Engineer: The target is a KTSC domain-containing protein from Alkalihalobacterium: MTLSYTTIDTENIESIAYDKTTKKFHVRFKTGEIFVYYAVTEQSYVSFMASNEKENYYLKMIKGKYEERKVS

The starting nanobody, numbered sequentially along its chain, is: QVQLQESGGGLVQAGGSLRLSCTYSGQTDDILLMGWFRQAPGKERETVATIFFSDDGIQYADAVKGRFTISRDNAKDTVYLEMNSLKPEDTAVYYCASLDSRSIETHEFNWGQGTQVTVSS

Structure prediction before any mutation:
Amino acid sequence: MTLSYTTIDTENIESIAYDKTTKKFHVRFKTGEIFVYYAVTEQSYVSFMASNEKENYYLKMIKGKYEERKVS
Amino acid sequence: QVQLQESGGGLVQAGGSLRLSCTYSGQTDDILLMGWFRQAPGKERETVATIFFSDDGIQYADAVKGRFTISRDNAKDTVYLEMNSLKPEDTAVYYCASLDSRSIETHEFNWGQGTQVTVSS
């Protein structure tokens, strides 16, 4: 189980990570806060990665659509 | 690994049409998504259209909706981009790319070499 964060260049999101084994999607904000989203499918994550507007995708398709836990 | 070969680019007048092809081969069993991306000079690479291999779900960038069509022919291991009503602002190098389950955690698309599309006014 290796979790690797990838830097993305959005207004508020610093980096993200996806664990395909546990289906957990991690989002680190530039404020230092980290949120974990549960039961995020590979297809949903890949859609996020292919989006031209990743922060907009997050707000519309991830935030509020999956169980969420603030871990930092 | 997945190998991608694009074809079909060229010079076309505004209002014209082109069809791009991307043939995929190699370790293709784990492909989750393929798509077309483009990069104009001095700009960042952007997504044009994507297709999911699980259910053939399709997404388009707003700038190309209604003009471009992505499709997949499983018998030929080929993904197409039919581009209609082309505009000078569509001028770019177009890249085919795939993302598979082996590399999903590394965020590394497998990229083709690209094909130039030039739309003259």

Analyst: Every structure here, and every gain, loss or tie in binding, is computed rather than measured.

Engineer: What does p.Ser101Phe do in the binder's CDR3?

Analyst: It is computed to be unfavorable. The serine's backbone hydrogen-bonds to target Lys20. A bulky ring might disturb the loop there, but the candidate has no reliable pose to check.

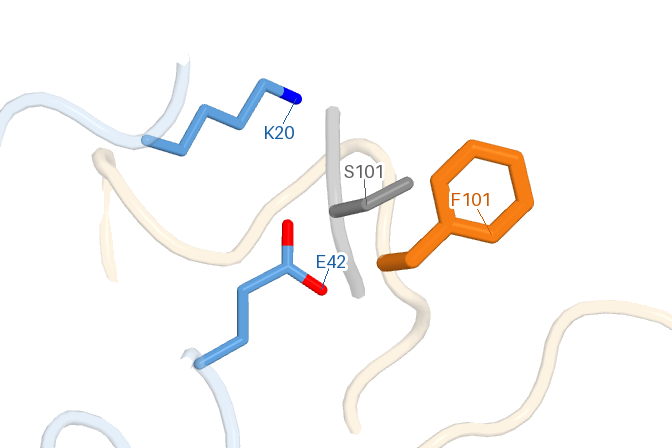
The p.Ser101Phe site with target Lys20 and Glu42, showing the old side chain in gray, the new in orange and target residues in blue. Each close-up shows one of several predicted models, with close polar atoms joined by dashes; the text follows the consensus of the predictions, so the two can differ.

Engineer: And p.Phe109Trp, in the same loop?

Analyst: That is also computed to be unfavorable. The phenylalanine rests against target Met49 and Ala50. Tryptophan may be too large for this nonpolar patch, though its placement is uncertain.

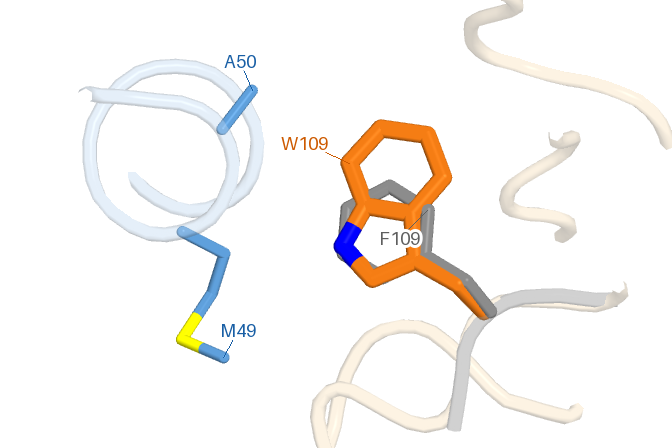
The p.Phe109Trp candidate laid onto the parent's pose, with target Met49 and Ala50.

Engineer: How about p.Leu33Tyr in CDR1?

Analyst: The mutation is computed to be unfavorable. Leucine fits against target Val46 and Ala50, two small hydrophobic residues. A longer side chain with a polar tip may suit them less, but no dependable binding arrangement emerges.

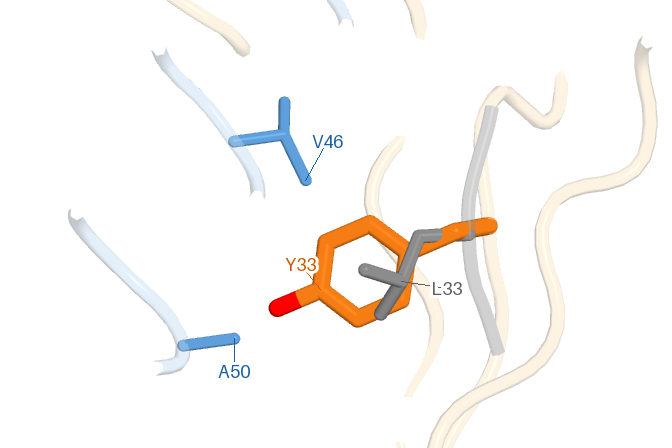
The p.Leu33Tyr site with target Val46 and Ala50.

Engineer: What happens with p.Glu105Gly in CDR3?

Analyst: It is computed to be unfavorable, so the starting design remains the parent. Glutamate lies against the oppositely charged target Lys20. Glycine removes that side chain and may loosen the loop, although the resulting complex cannot be modelled with confidence.

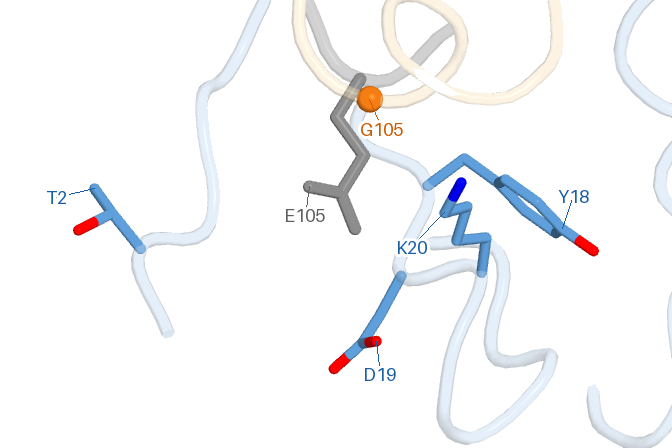
The p.Glu105Gly site with target Thr2, Tyr18, Asp19 and Lys20.

Engineer: What about p.Leu99Phe, also in CDR3?

Analyst: This is computed to be strongly favorable, and the candidate becomes the parent. Leucine touches only target Val46, whereas phenylalanine also reaches Tyr45 and Met49. Covering more of this hydrophobic helix face probably outweighs two losses: binder Leu32 no longer packs against target Glu42 and Val46, and binder Ser54 drops its hydrogen bond to target Gln43.

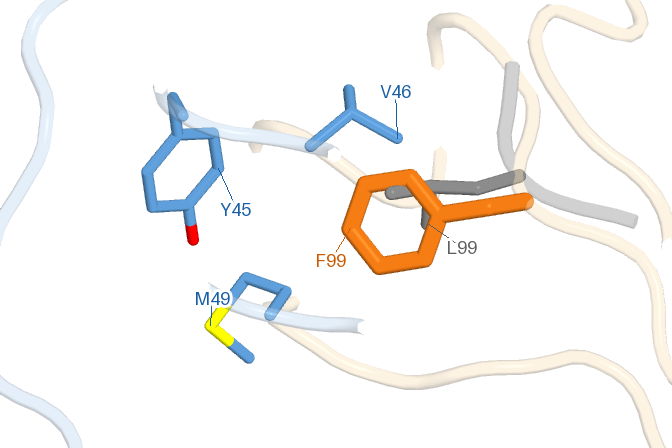
The p.Leu99Phe site with target Tyr45, Val46 and Met49.

Engineer: How does p.Asp55Tyr in CDR2 compare?

Analyst: It is computed to be neutral and is not kept. Aspartate grazes target Gln43, while tyrosine leans on it more fully. Extra contact with this polar residue apparently adds little.

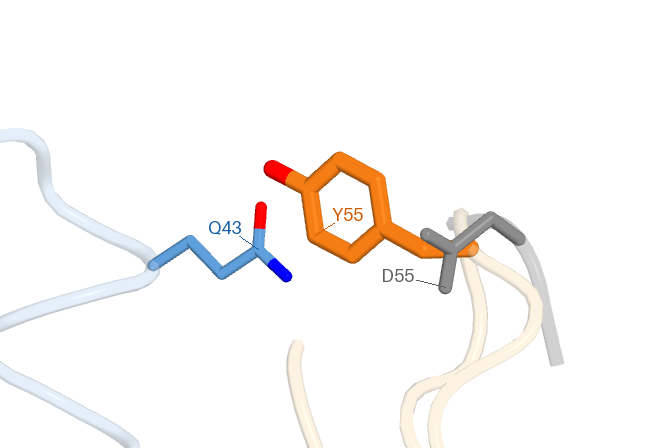
The p.Asp55Tyr site with target Gln43.

Engineer: And p.Phe99Trp?

Analyst: The change is computed to be about even, so Phe99 stays. Tryptophan retains target Tyr45, Val46 and Met49 and adds a hydrogen bond to Glu42, while binder Leu32 recovers its packing. However, binder Phe52 loses target Ser47, and binder Glu105 loses its packing and salt bridge with target Lys20. The gains and losses may cancel.

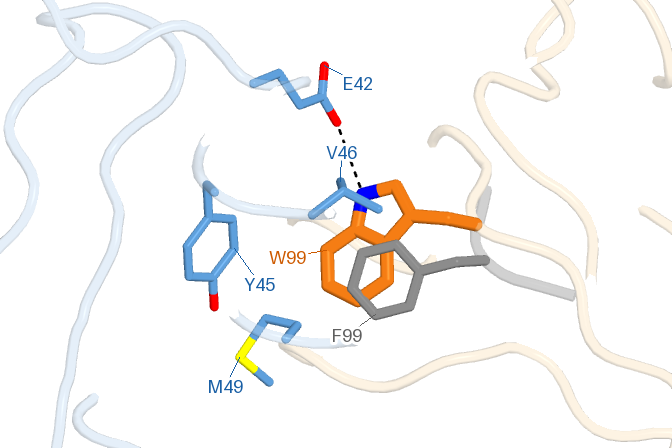
The p.Phe99Trp site with target Glu42, Tyr45, Val46 and Met49.

Engineer: What does p.Thr50Asp do in CDR2?

Analyst: It is computed to be strongly unfavorable. Both residues only brush target Ala50, so the contacts do not explain it. One possibility is the cost of partly burying a charge beside a nonpolar surface.

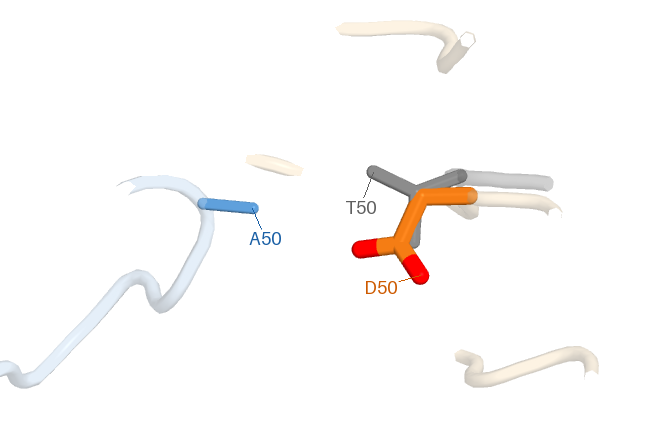
The p.Thr50Asp site with target Ala50.

Engineer: Back in CDR1, what about p.Leu33Ile?

Analyst: That swap is computed to be unfavorable. Either side chain meets target Val46, so no lost contact accounts for it. Isoleucine branches closer to the backbone and may fit less comfortably.

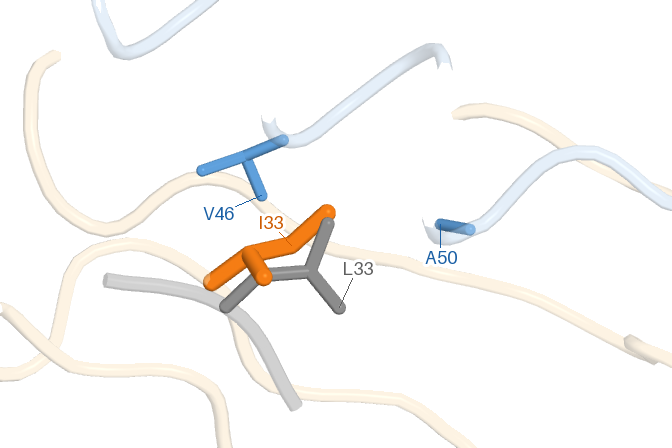
The p.Leu33Ile site with target Val46 and Ala50.

Engineer: And p.Leu33Gly?

Analyst: Glycine is computed to be strongly unfavorable. The position loses its hold on target Val46. Although binder Ile104 picks up that residue, binder Thr47 loses a hydrogen bond to target Asn52, and binder Phe52 and Phe99 lose target Ser47 and Tyr45, respectively. Together with the tyrosine and isoleucine results, this suggests that leucine's particular size and shape help seat the surrounding interface.

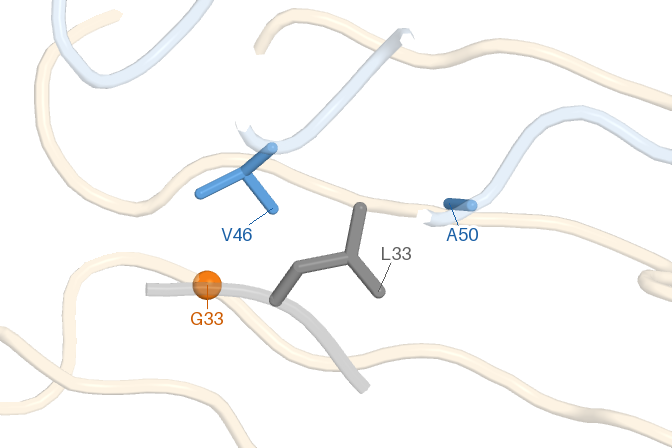
The p.Leu33Gly site with target Val46 and Ala50.

Engineer: How does p.Leu32Ser fare next door?

Analyst: It is computed to be unfavorable. Both residues just skim target Val46, and binder Ile104 and His107 even gain packing against target Val46 and Tyr18, respectively. The contacts leave the decline unexplained, though leucine might support the shape of CDR1.

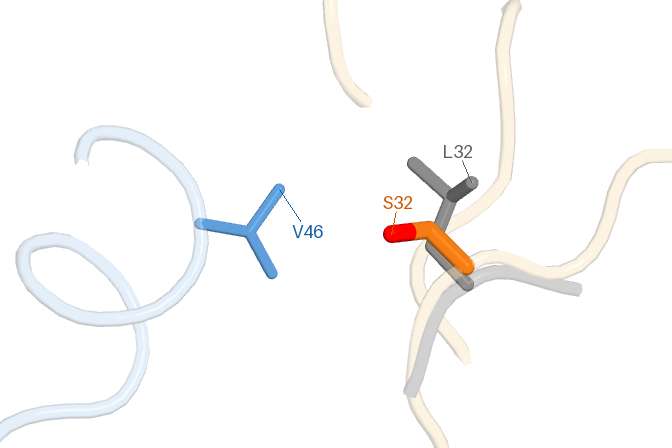
The p.Leu32Ser site with target Val46.

Engineer: What about p.Ile104Leu in CDR3?

Analyst: The mutation is computed to be favorable and joins Phe99 in the new parent. Both isomers sit against target Tyr18, Lys20, Glu42 and Tyr45, whose rings and carbon chains can accommodate a hydrophobic group. With the same partners before and after, a better fit from leucine's branching is only an inference.

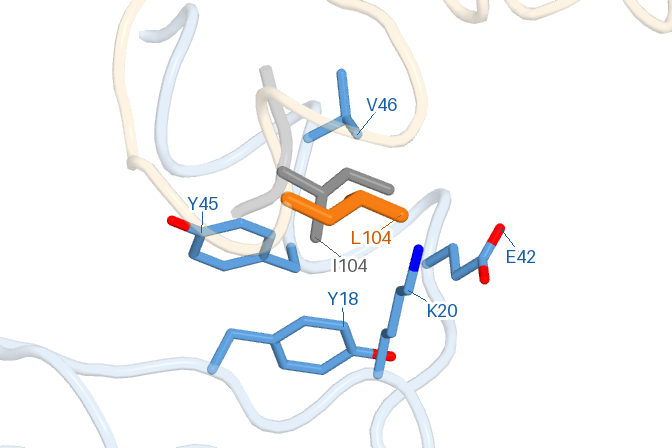
The p.Ile104Leu site with target Tyr18, Lys20, Glu42, Tyr45 and Val46.

Engineer: And p.Glu108Gln, further along that loop?

Analyst: Removing the charge is computed to be neutral, and the parent stays. Glutamate has no lasting contact with the target, and glutamine only grazes target Thr6, so this position seems peripheral.

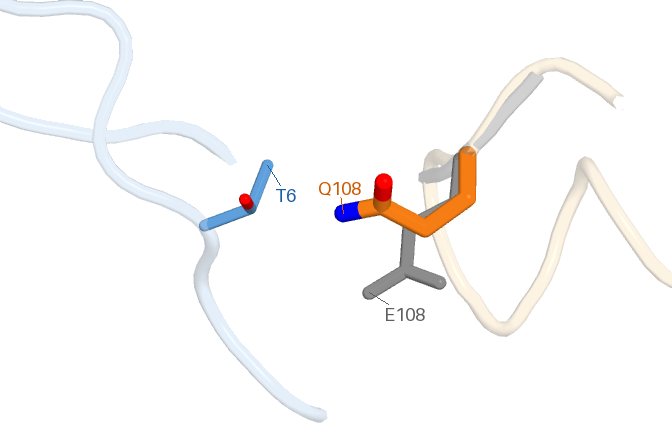
The p.Glu108Gln site with target Thr6.

Engineer: What does p.Phe52His do in CDR2?

Analyst: It is computed to be roughly equivalent and is not carried forward. Histidine keeps phenylalanine's packing against target Gln43 and Val46, and also touches and hydrogen-bonds to Ser47. Binder Leu32 and Leu33 gain contact with target Val46 and Ala50, respectively, and binder Asp55 hydrogen-bonds to target Gln43. These additions may merely offset the cost of stripping water from a more polar ring.

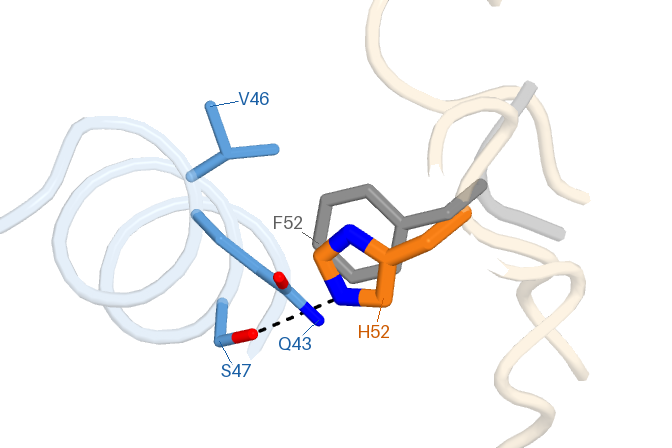
The p.Phe52His site with target Gln43, Val46 and Ser47.

Engineer: How about p.Phe52Asn?

Analyst: Asparagine is computed to be strongly unfavorable. It trades the ring's packing against target Gln43 and Val46 for a hydrogen bond to Gln43. Binder Leu32 and Leu33 gain the same contacts as with histidine, which suggests that the missing ring is what matters.

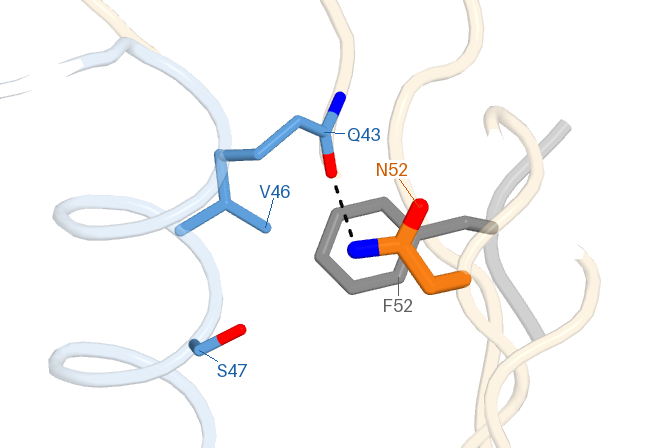
The p.Phe52Asn site with target Gln43, Val46 and Ser47.

Engineer: And p.Phe52Tyr?

Analyst: This one is computed to be unfavorable, leaving Phe52 in place. Tyrosine meets the same target Gln43 and Val46, so the contacts give no clear cause. The site may want a ring no longer than phenylalanine's, with little room for an added hydroxyl.

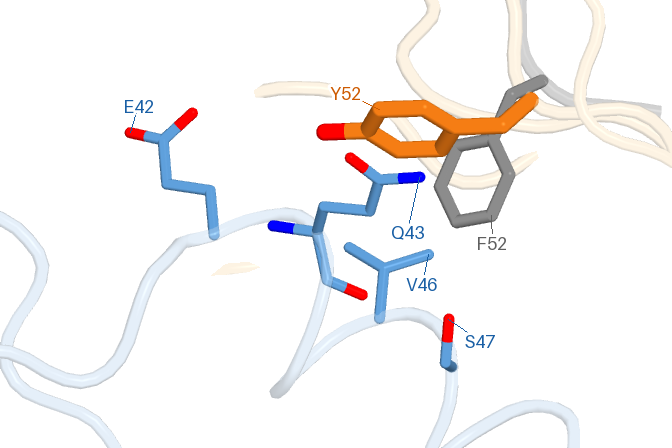
The p.Phe52Tyr site with target Glu42, Gln43, Val46 and Ser47.

Engineer: What happens with p.His107Gly in CDR3?

Analyst: It is computed to be favorable and is kept. Histidine packs against target Thr6, Ala17 and Tyr18, and hydrogen-bonds to Tyr45 and the backbone of Ser4. Glycine only brushes target Thr6, Tyr45 and Met49, but the backbone of binder Thr106 gains a hydrogen bond to target Thr6. Glycine's small size and flexibility may let the loop settle better, despite the contacts given up.

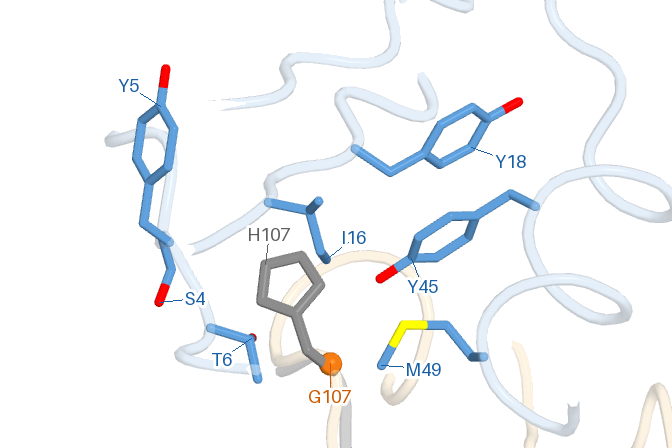
The p.His107Gly site with target Ser4, Tyr5, Thr6, Ile16, Tyr18, Tyr45 and Met49.

Engineer: Which design comes out best overall?

Analyst: The one carrying p.Leu99Phe, p.Ile104Leu and p.His107Gly. Its interface is confidently modelled, and the combination is computed to be strongly favorable relative to the start. Its sequence is: QVQLQESGGGLVQAGGSLRLSCTYSGQTDDILLMGWFRQAPGKERETVATIFFSDDGIQYADAVKGRFTISRDNAKDTVYLEMNSLKPEDTAVYYCASFDSRSLETGEFNWGQGTQVTVSS

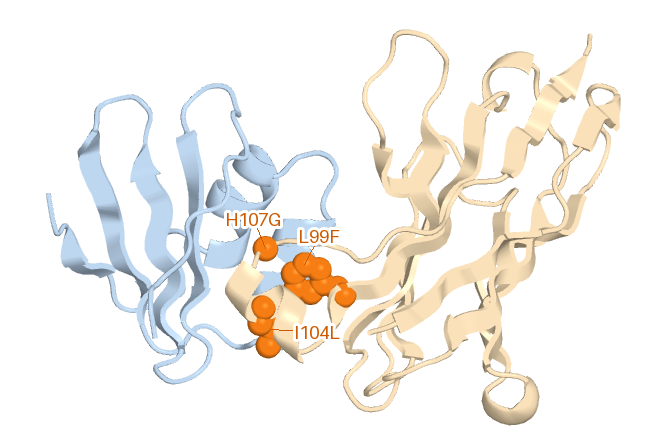
The whole final complex, with the target in pale blue, the binder in pale orange and side chains that differ from the start as orange spheres.

Engineer: What does this target want from a binder?

Analyst: The predictions favor well-fitted hydrophobic cover for the target helix bearing Tyr45, Val46, Met49 and Ala50. On the binder, that means leucine at 33, phenylalanine or tryptophan at 99, phenylalanine at 109, and phenylalanine or histidine at 52. Binder position 104 prefers leucine against target Tyr18, Lys20, Glu42 and Tyr45.

Polar contacts complete the modelled interface. Binder Glu105 forms a salt bridge with target Lys20, and the backbone of binder Thr106 hydrogen-bonds to target Thr6, with glycine favored next door at 107. Framework Thr47, never varied here, hydrogen-bonds to target Asn52 and the backbone of Ala50.

On the binder, the predictions argue most against aspartate at 50, glycine at 33 and asparagine at 52. They also disfavor the bulkier residues tried at 33, 52, 101 and 109, as well as isoleucine at 33, serine at 32 and glycine at 105. Added contacts alone do not ensure better predicted binding, and shape appears to matter more.